# Side-chain replacements in a minibinder against a fish FGD5-like protein

A protein surface that mixes exposed hydrocarbon with charged groups poses two problems at once: a binder must cover the nonpolar part while providing for the charges that it shields from water. The site studied here, on FYVE, RhoGEF and PH domain-containing protein 5-like isoform X1 from Notothenia coriiceps, was of this kind, with a tryptophan and small aliphatic residues lying among several glutamates and a lysine. All structures, and every gain, loss or neutral effect described, were computational estimates rather than measurements.

Target sequence: MSITQVTVTEEGSISGALQRSKKTKRNWKKLWFLLRDKVLYTYRVQEEKVASESLPLLGFTVKLPEKQWGEEEANVFQLYHKNTLYYSFRAEDTYTAERWVNAMEEATVL

Starting 70-residue minibinder: NQQDQQDEANGRMSRKDMGNMMFPYRFIARKAERGPSSAEARRELIRYIIRFIKYVMRLIRKYRRAAAQQ

Modelled complex:
């Protein structure tokens, strides 16, 4: 079983590895994420029992980088609150990115 | 990958290019379905649509050139 595999539970949660950065395209760090009950939990590794961060997504906006289409990696997406970039994420491929974007967008609204 | 390269050389859309087109397409479609909640969100959606159209035009030219080289 690969640690990069995305898992969706019957509760509608999604978990898996993504790269994350506070920048738009550099300083990537691979972390494990669990999105549950509209909260994004961050773990340094899958085996940790306690999340190192938690981020309620209500009110956030999911965006794609402006130059993603054909000019940069297509598997990058971003979380903004208003006009502030919180994090960029990079998935293993565009299909994994799509599953995460869909789940995060659902978590941004009631 | 090697299959993508063969497909592109033969004027067939590769799996890579298909994914790179479908992901932003579906992202835009979902935002359009929900409806923009503000004038700012509407302008952003229009900007995404314009950029997506420009991207599709580049893909069309890419594959027309590949077909012309056959």
């Amino acid at each position: 079983m690969s640690i990069t595999q995305v898992t969706v539970t019957e509760e509608g949660s999604i978990s898996g590895a993504l790269q994350r950065s506070k920048k738009t395209k550099r300083n990537w760090k691979k972390l494990w994420f669990l999105l549950r009950d509209k909260v994004l939990y961050t773990y340094r590794v899958q085996e940790e029992k306690v999340a190192s961060e938690s981020l309620p997504l209500l009110g956030f906006t999911v965006k794609l980088p402006e130059k993603q289409w054909g000019e940069e990696e297509a598997n990058v997406f971003q979380l903004y609150h208003k006009n502030t970039l919180y994090y960029s994420f990079r998935a293993e491929d565009t299909y994994t990115a799509e599953r995460w974007v869909n789940a995060m967008e659902e978590a941004t609204v009631l | 990958n090697q299959q993508d390269q063969q497909d592109e050389a033969n004027g067939r859309m590769s799996r890579k290019d298909m994914g790179n087109m479908m992901f932003p397409y579906r992202f835009i479609a979902r935002k359009a379905e929900r409806g923009p909640s503000s004038a700012e969100a509407r302008r952003e959606l229009i900007r995404y649509i314009i950029r997506f159209i420009k991207y599709v035009m580049r893909l069309i030219r890419k594959y027309r050139r590949a077909a012309a080289q056959q």

The binder met the target with its second and third helices. In what follows, residues numbered below 60 belong to the binder and those above 60 to the target. Each trial applied its replacements to the running best, initially the starting design, and was compared with it.

## Alanine in place of Pro24

Upon introduction of alanine in place of Pro24, the complex was predicted to form about as readily. Both residues rested against the target's Trp69 from the second helix, suggesting that the proline ring offered little that a methyl group could not. The starting design was retained.

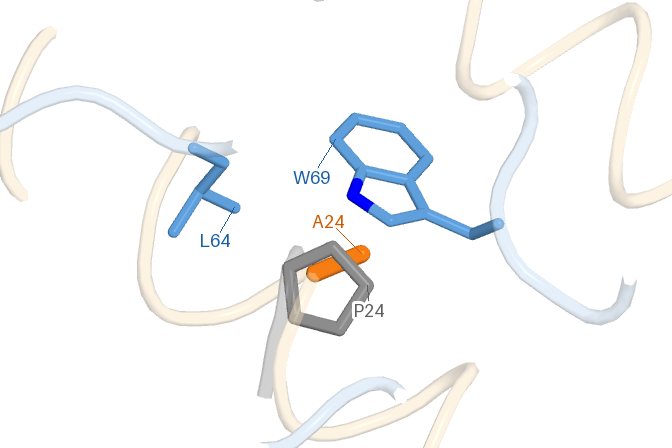
Alanine in place of Pro24 near Leu64 and Trp69, with the old side chain gray, the new one orange and the target's residues blue. In every panel, a dashed line is a polar contact in that particular model; the description keeps to bonds found in a majority of the models.

## Histidine in place of Arg47

With histidine in place of Arg47, predicted affinity was essentially unaltered. The arginine, on the third helix, had only grazed the target's Glu66, and the histidine made no lasting contact. The salt bridge from Arg51 to Glu66 and the packing of Arg34 against Glu105 also lapsed, apparently at little cost. The replacement was not kept.

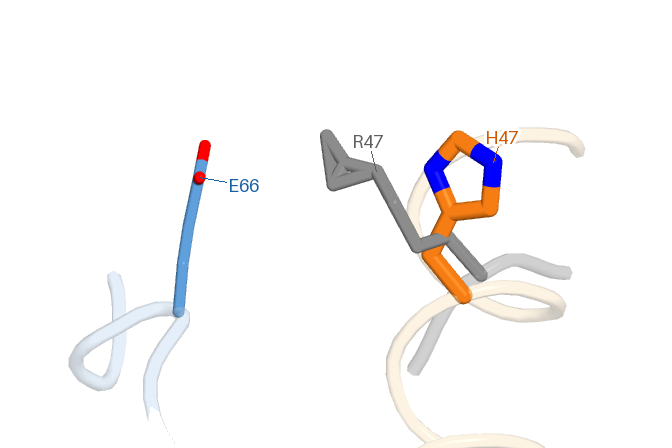
Histidine in place of Arg47, shown with the target's Glu66.

## Leucine in place of Arg15 and asparagine in place of Arg34

Leucine in place of Arg15, together with asparagine in place of Arg34, left the computed stability of the complex about the same. Arg15 had merely brushed the target's Tyr95, whereas Arg34 had formed a salt bridge with Glu105; neither new residue engaged the target steadily. The bridge may have been dispensable because Arg30 and Lys31 also paired with Glu105. Neither replacement was carried forward.

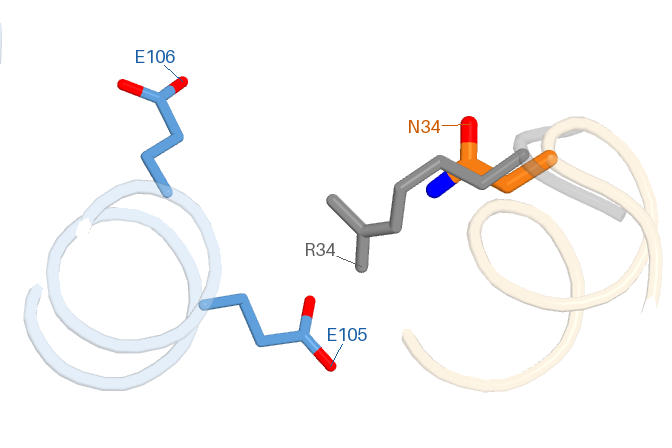
Asparagine in place of Arg34, beside the target's Glu105 and Glu106.

## Glutamine in place of Phe27

With glutamine in place of Phe27, the modelled complex seemed far more loosely bound. From the second helix, the phenyl ring had covered the target's Val62, Lys63, Leu64, Val101 and Glu105. The variant could not be placed reliably, plausibly because a polar amide is a poor cover for this largely aliphatic patch. Phe27 was retained.

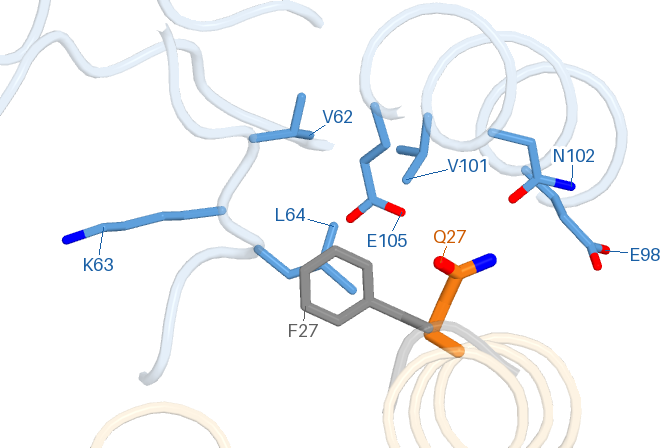
Glutamine in place of Phe27, with target residues including Val62, Leu64, Val101 and Glu105.

## Lysine in place of Glu44

The variant with lysine in place of Glu44, set against the running best, was predicted to be a far weaker binder. The glutamate, on the third helix, had formed a salt bridge with the target's Lys63. No dependable binding geometry emerged for the variant, but charge reversal would have set two cations side by side, a likely source of repulsion. It was discarded.

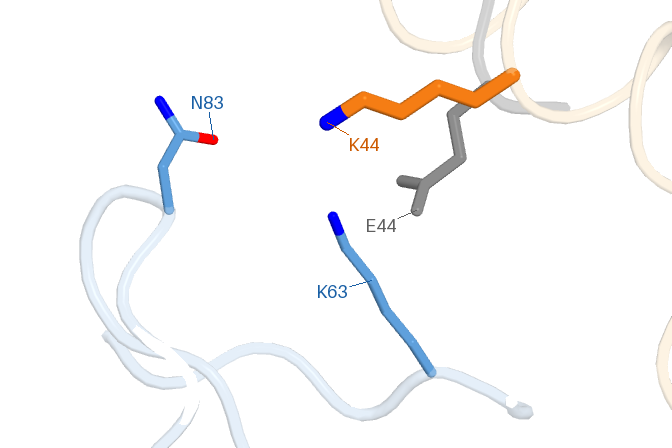
Lysine in place of Glu44, shown with the target's Lys63 and Asn83.

## Glutamate in place of Phe52

Upon introduction of glutamate in place of Phe52, the complex was predicted to form far less readily. The phenylalanine had made only glancing contact with the target's Trp69, too little to explain the result, and the variant's position was uncertain. A carboxylate may have disturbed packing between the binder's helices or been repelled by the acidic site. Phe52 stayed.

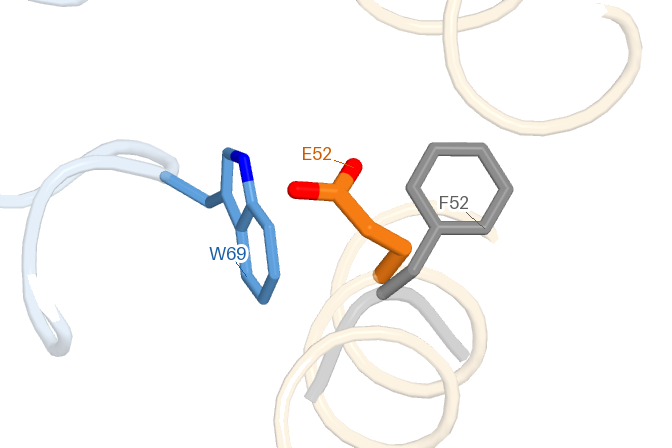
Glutamate in place of Phe52 near the target's Trp69, with the variant laid onto the earlier design's pose.

## Arginine in place of Pro24

With arginine in place of Pro24, predicted affinity was greatly improved. Proline had touched only the target's Trp69. Arginine kept that contact, reached Ala74 and hydrogen-bonded to the backbone of Gln68 and Glu71, although some packing by Asn20, Arg30 and Tyr55 was lost. Since alanine had been neutral, the gain probably came from arginine's reach and hydrogen-bond donors rather than from removal of proline. This variant became the running best.

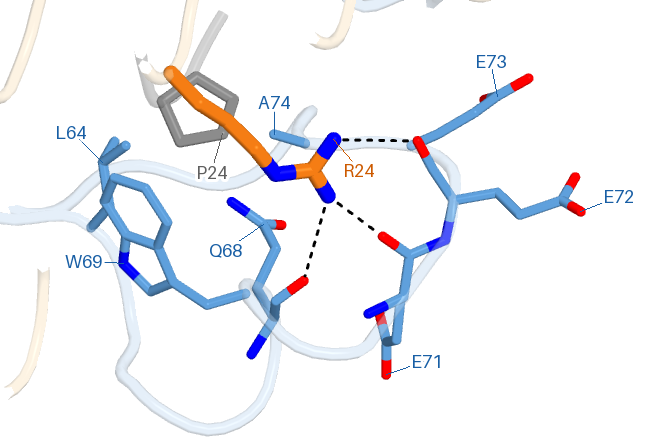
Arginine in place of Pro24, among target residues including Gln68, Trp69, Glu71 and Ala74.

## Arginine in place of Asn20 and histidine in place of Arg51

Arginine in place of Asn20, combined with histidine in place of Arg51, was computed to stabilize the complex. Asn20 had hydrogen-bonded to the target's Thr94. Arginine still lay against Thr94 but extended to an acidic loop, bonding to the backbone of Glu72 and forming salt bridges with Glu72 and Glu73. His51 preserved the packing against Glu66 and Trp69, and hydrogen-bonded to the side chain of Glu66 instead of its backbone. The separate contributions could not be resolved, and both replacements entered the running best.

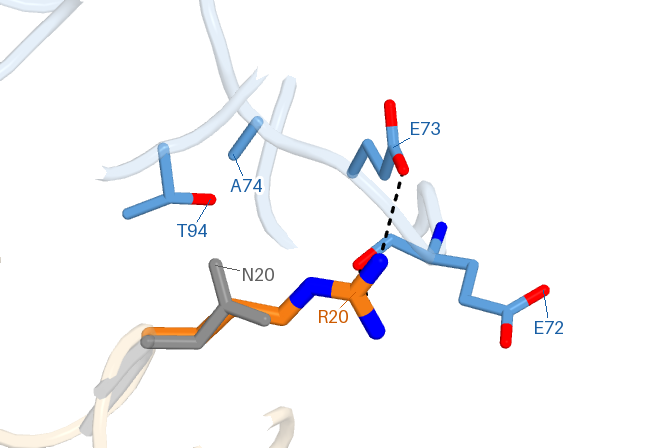
Arginine in place of Asn20, with the target's Glu72, Glu73, Ala74 and Thr94.

## Leucine in place of Glu44

With leucine in place of Glu44, the modelled complex seemed more tightly bound. The glutamate had paired with the target's Lys63 but also lay close to the like charge of Glu66. Leucine lay against both, while Phe27 lost contact with Val62 and Glu105. Either charge at position 44 would face a repelling neighbour, so a neutral side chain probably suited it better, consistent with the earlier lysine result. Leu44 joined the running best.

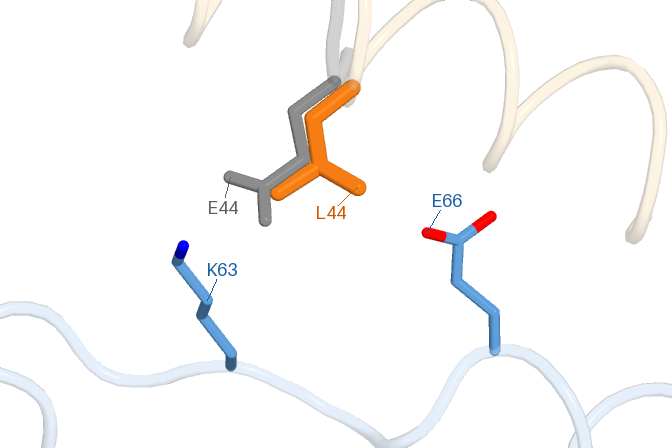
Leucine in place of Glu44, with the target's Lys63 and Glu66.

## Lysine in place of Arg20 and of Ile28

The variant with lysine in place of both Arg20 and Ile28 was predicted to bind far more weakly than the running best. Arg20 had engaged the backbone and carboxylate of the target's Glu72, and Ile28 had rested against Trp69. The variant gave no trustworthy arrangement. Lysine lacks arginine's broad array of donors and would bring charge into isoleucine's nonpolar contact, so either replacement could have been responsible. Neither was kept.

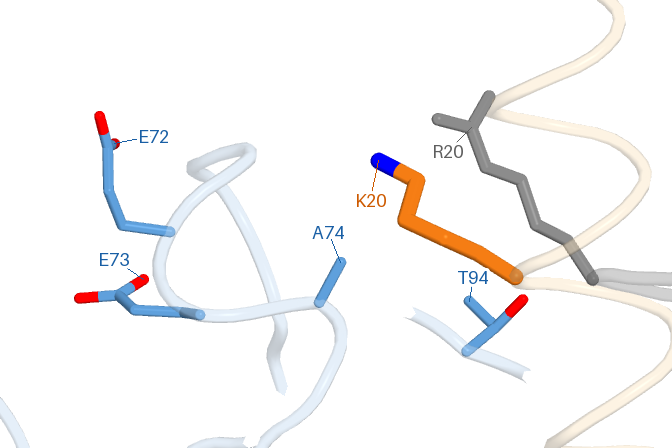
Lysine in place of Arg20, near the target's Glu72, Glu73, Ala74 and Thr94.

## Alanine in place of Arg26

Upon introduction of alanine in place of Arg26, the complex was predicted to form less readily. The arginine's salt bridge to the target's Glu98 gave way to a marginal contact. Elsewhere, Arg20 lost its bridge to Glu72 and Phe27 left Trp69, while new contacts arose with Val62, Ala74 and Thr94. The pairing with Glu98 may therefore have helped to position the second helix. Arg26 was retained.

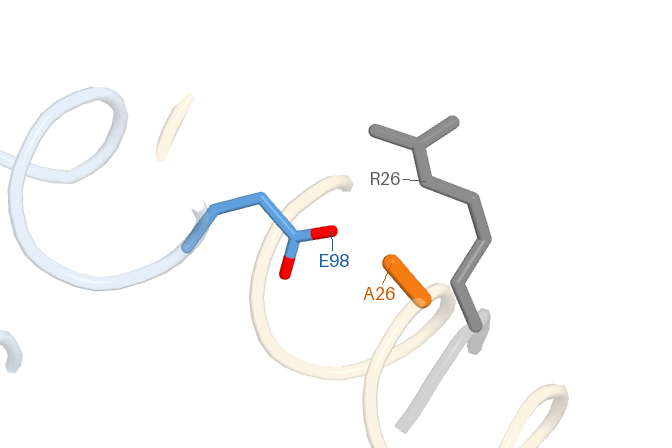
Alanine in place of Arg26, opposite the target's Glu98.

## Lysine in place of Leu44 and methionine in place of Tyr48

With lysine in place of Leu44 and methionine in place of Tyr48, predicted affinity was severely compromised. Lys44 hydrogen-bonded to the target's Asn83, but exchanged leucine's packing for a position near the positive charge of Lys63. Tyr48 had lain against Trp69 and bonded to the backbone of Leu64; methionine, which has no hydroxyl, held neither contact. Arg20 also shifted from Glu72 to Glu71. Lysine at 44 had already been unfavorable alone, so the cost of methionine remained unknown. The pair was rejected.

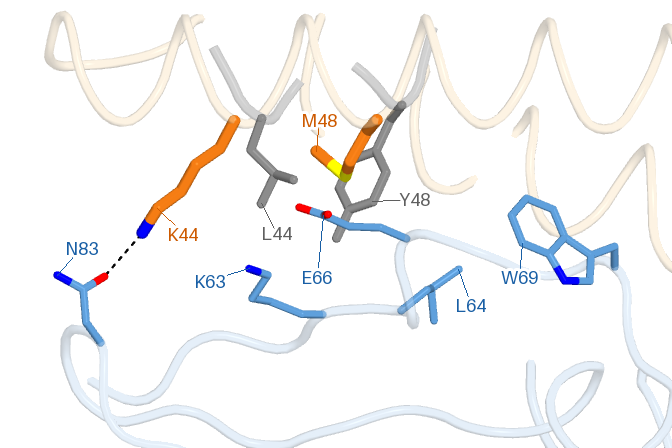
Lysine in place of Leu44 and methionine in place of Tyr48, with the target's Lys63, Leu64, Glu66, Trp69 and Asn83.

## Leucine in place of Phe23

Leucine in place of Phe23 was computed to destabilize the complex greatly. The ring, on the second helix, had spanned the target's Leu64, Ala74, Thr94, Ala97, Glu98 and Val101. Leucine reached only Thr94, Ala97 and Glu98, and polar contacts from Arg30 and His51 were lost as well. Hydrophobicity alone was evidently insufficient, probably because this hollow needed the breadth of a ring. Phe23 was kept.

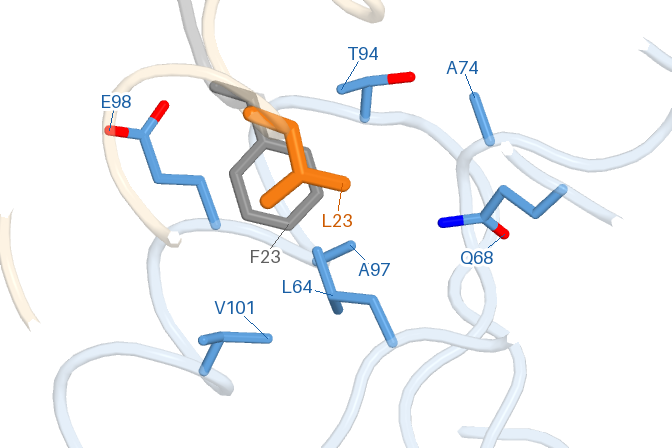
Leucine in place of Phe23, among target residues including Leu64, Ala74, Thr94, Ala97, Glu98 and Val101.

## Tyrosine in place of Arg26 and valine in place of Phe27

With tyrosine in place of Arg26 and valine in place of Phe27, the modelled complex seemed far more loosely bound. No reliable placement was obtained. Tyrosine could not reproduce the salt bridge to the target's Glu98, and valine was presumably too short to span Lys63, Leu64, Trp69 and Val101 as the ring had. Both positions had been sensitive on their own, so the loss could not be assigned to one. The running best stood.

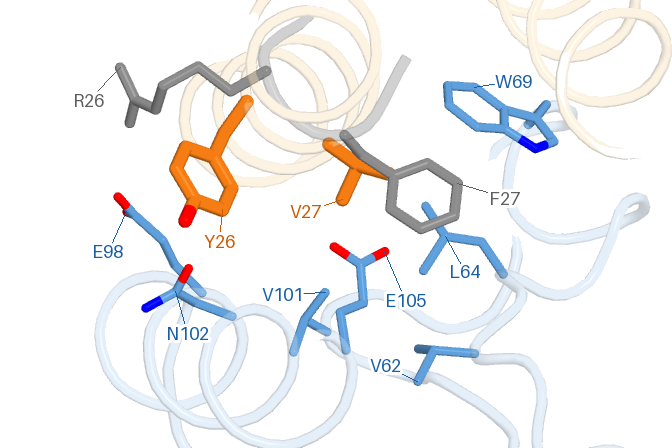
Tyrosine in place of Arg26 and valine in place of Phe27, with target residues including Leu64, Trp69, Glu98 and Val101.

## Histidine in place of Arg20 and glutamine in place of Phe27

The variant with histidine in place of Arg20 and glutamine in place of Phe27 was predicted to be a far weaker binder than the running best. His20 touched the target's Glu71, Ala74 and Thr94 but relinquished Glu72. Gln27 kept Leu64 and hydrogen-bonded to Asn102, while losing Lys63, Trp69 and Val101. Additional packing by Tyr48 and Tyr55 apparently did not compensate. Given its earlier effect alone, glutamine may have accounted for much of the loss. Neither replacement was adopted.

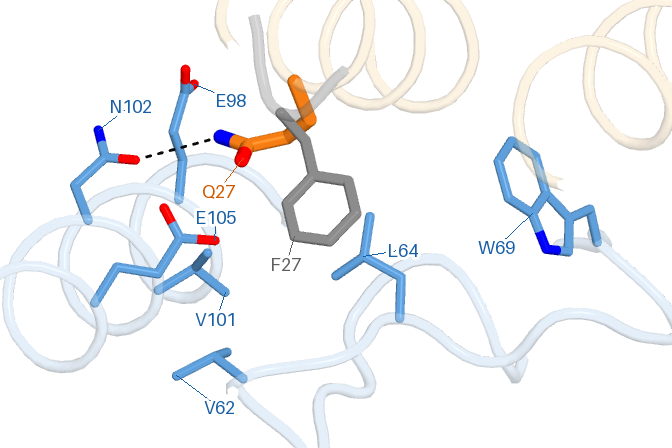
Glutamine in place of Phe27, with target residues including Leu64, Trp69, Val101 and Asn102.

## Methionine in place of Arg24 and tyrosine in place of Arg47

Upon introduction of methionine in place of Arg24 and tyrosine in place of Arg47, the complex was predicted to form far less readily. Met24 still met the target's Trp69 but could not donate hydrogen bonds to the backbone of Gln68 and Glu71. Tyr47 lay against Glu66 without the salt bridge that Arg47 had by then acquired, and Arg20 lost its bridge to Glu72. Earlier trials pointed to position 24 as the likelier cause, though this one did not isolate it. Both arginines were retained.

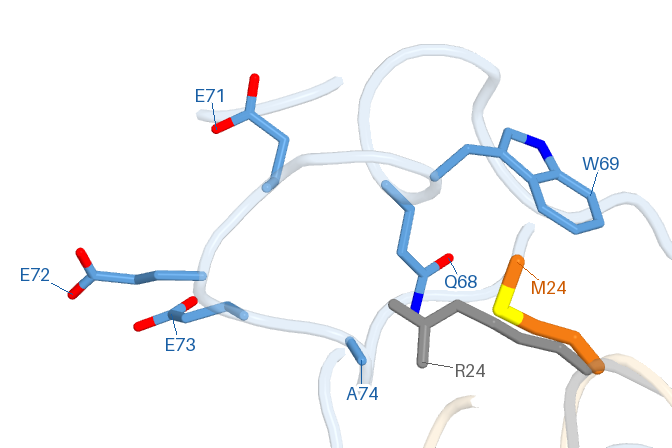
Methionine in place of Arg24, near target residues including Gln68, Trp69 and Glu71.

## What the target favors in a binder

The best design overall carried arginine in place of Asn20 and Pro24, leucine in place of Glu44 and histidine in place of Arg51. It was predicted to bind far better than the starting design, with a confidently modelled interface.

Final sequence: NQQDQQDEANGRMSRKDMGRMMFRYRFIARKAERGPSSAEARRLLIRYIIHFIKYVMRLIRKYRRAAAQQ

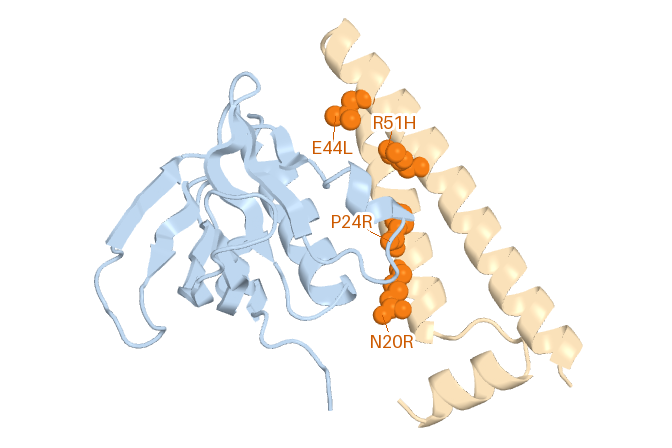
The whole final complex, with the target pale blue, the binder pale orange and the side chains that differ from the start as orange spheres.

The predictions favored a nonpolar centre built on Phe23 and Phe27, whose rings covered the target's surface around Leu64 and Val101. Ile28, Tyr48, His51 and Phe52 gathered around the target's Trp69, although of these only Phe52 was replaced on its own.

Around this centre, the predictions favored long, positively charged hydrogen-bond donors. Arg24, directed at the backbone of the target's Gln68 and Glu71, had the clearest support, followed by Arg26 opposite Glu98; Arg20 at Glu72 was beneficial in a pair with His51. Position 44, between the target's Lys63 and Glu66, was best served by neutral leucine. Positions 15, 34 and 47 tolerated change in the starting design.

The predictions argued against smaller or polar residues at 23 and 27, glutamate at 52, lysine at 44, and removal of the arginine side chains at 24 and 26.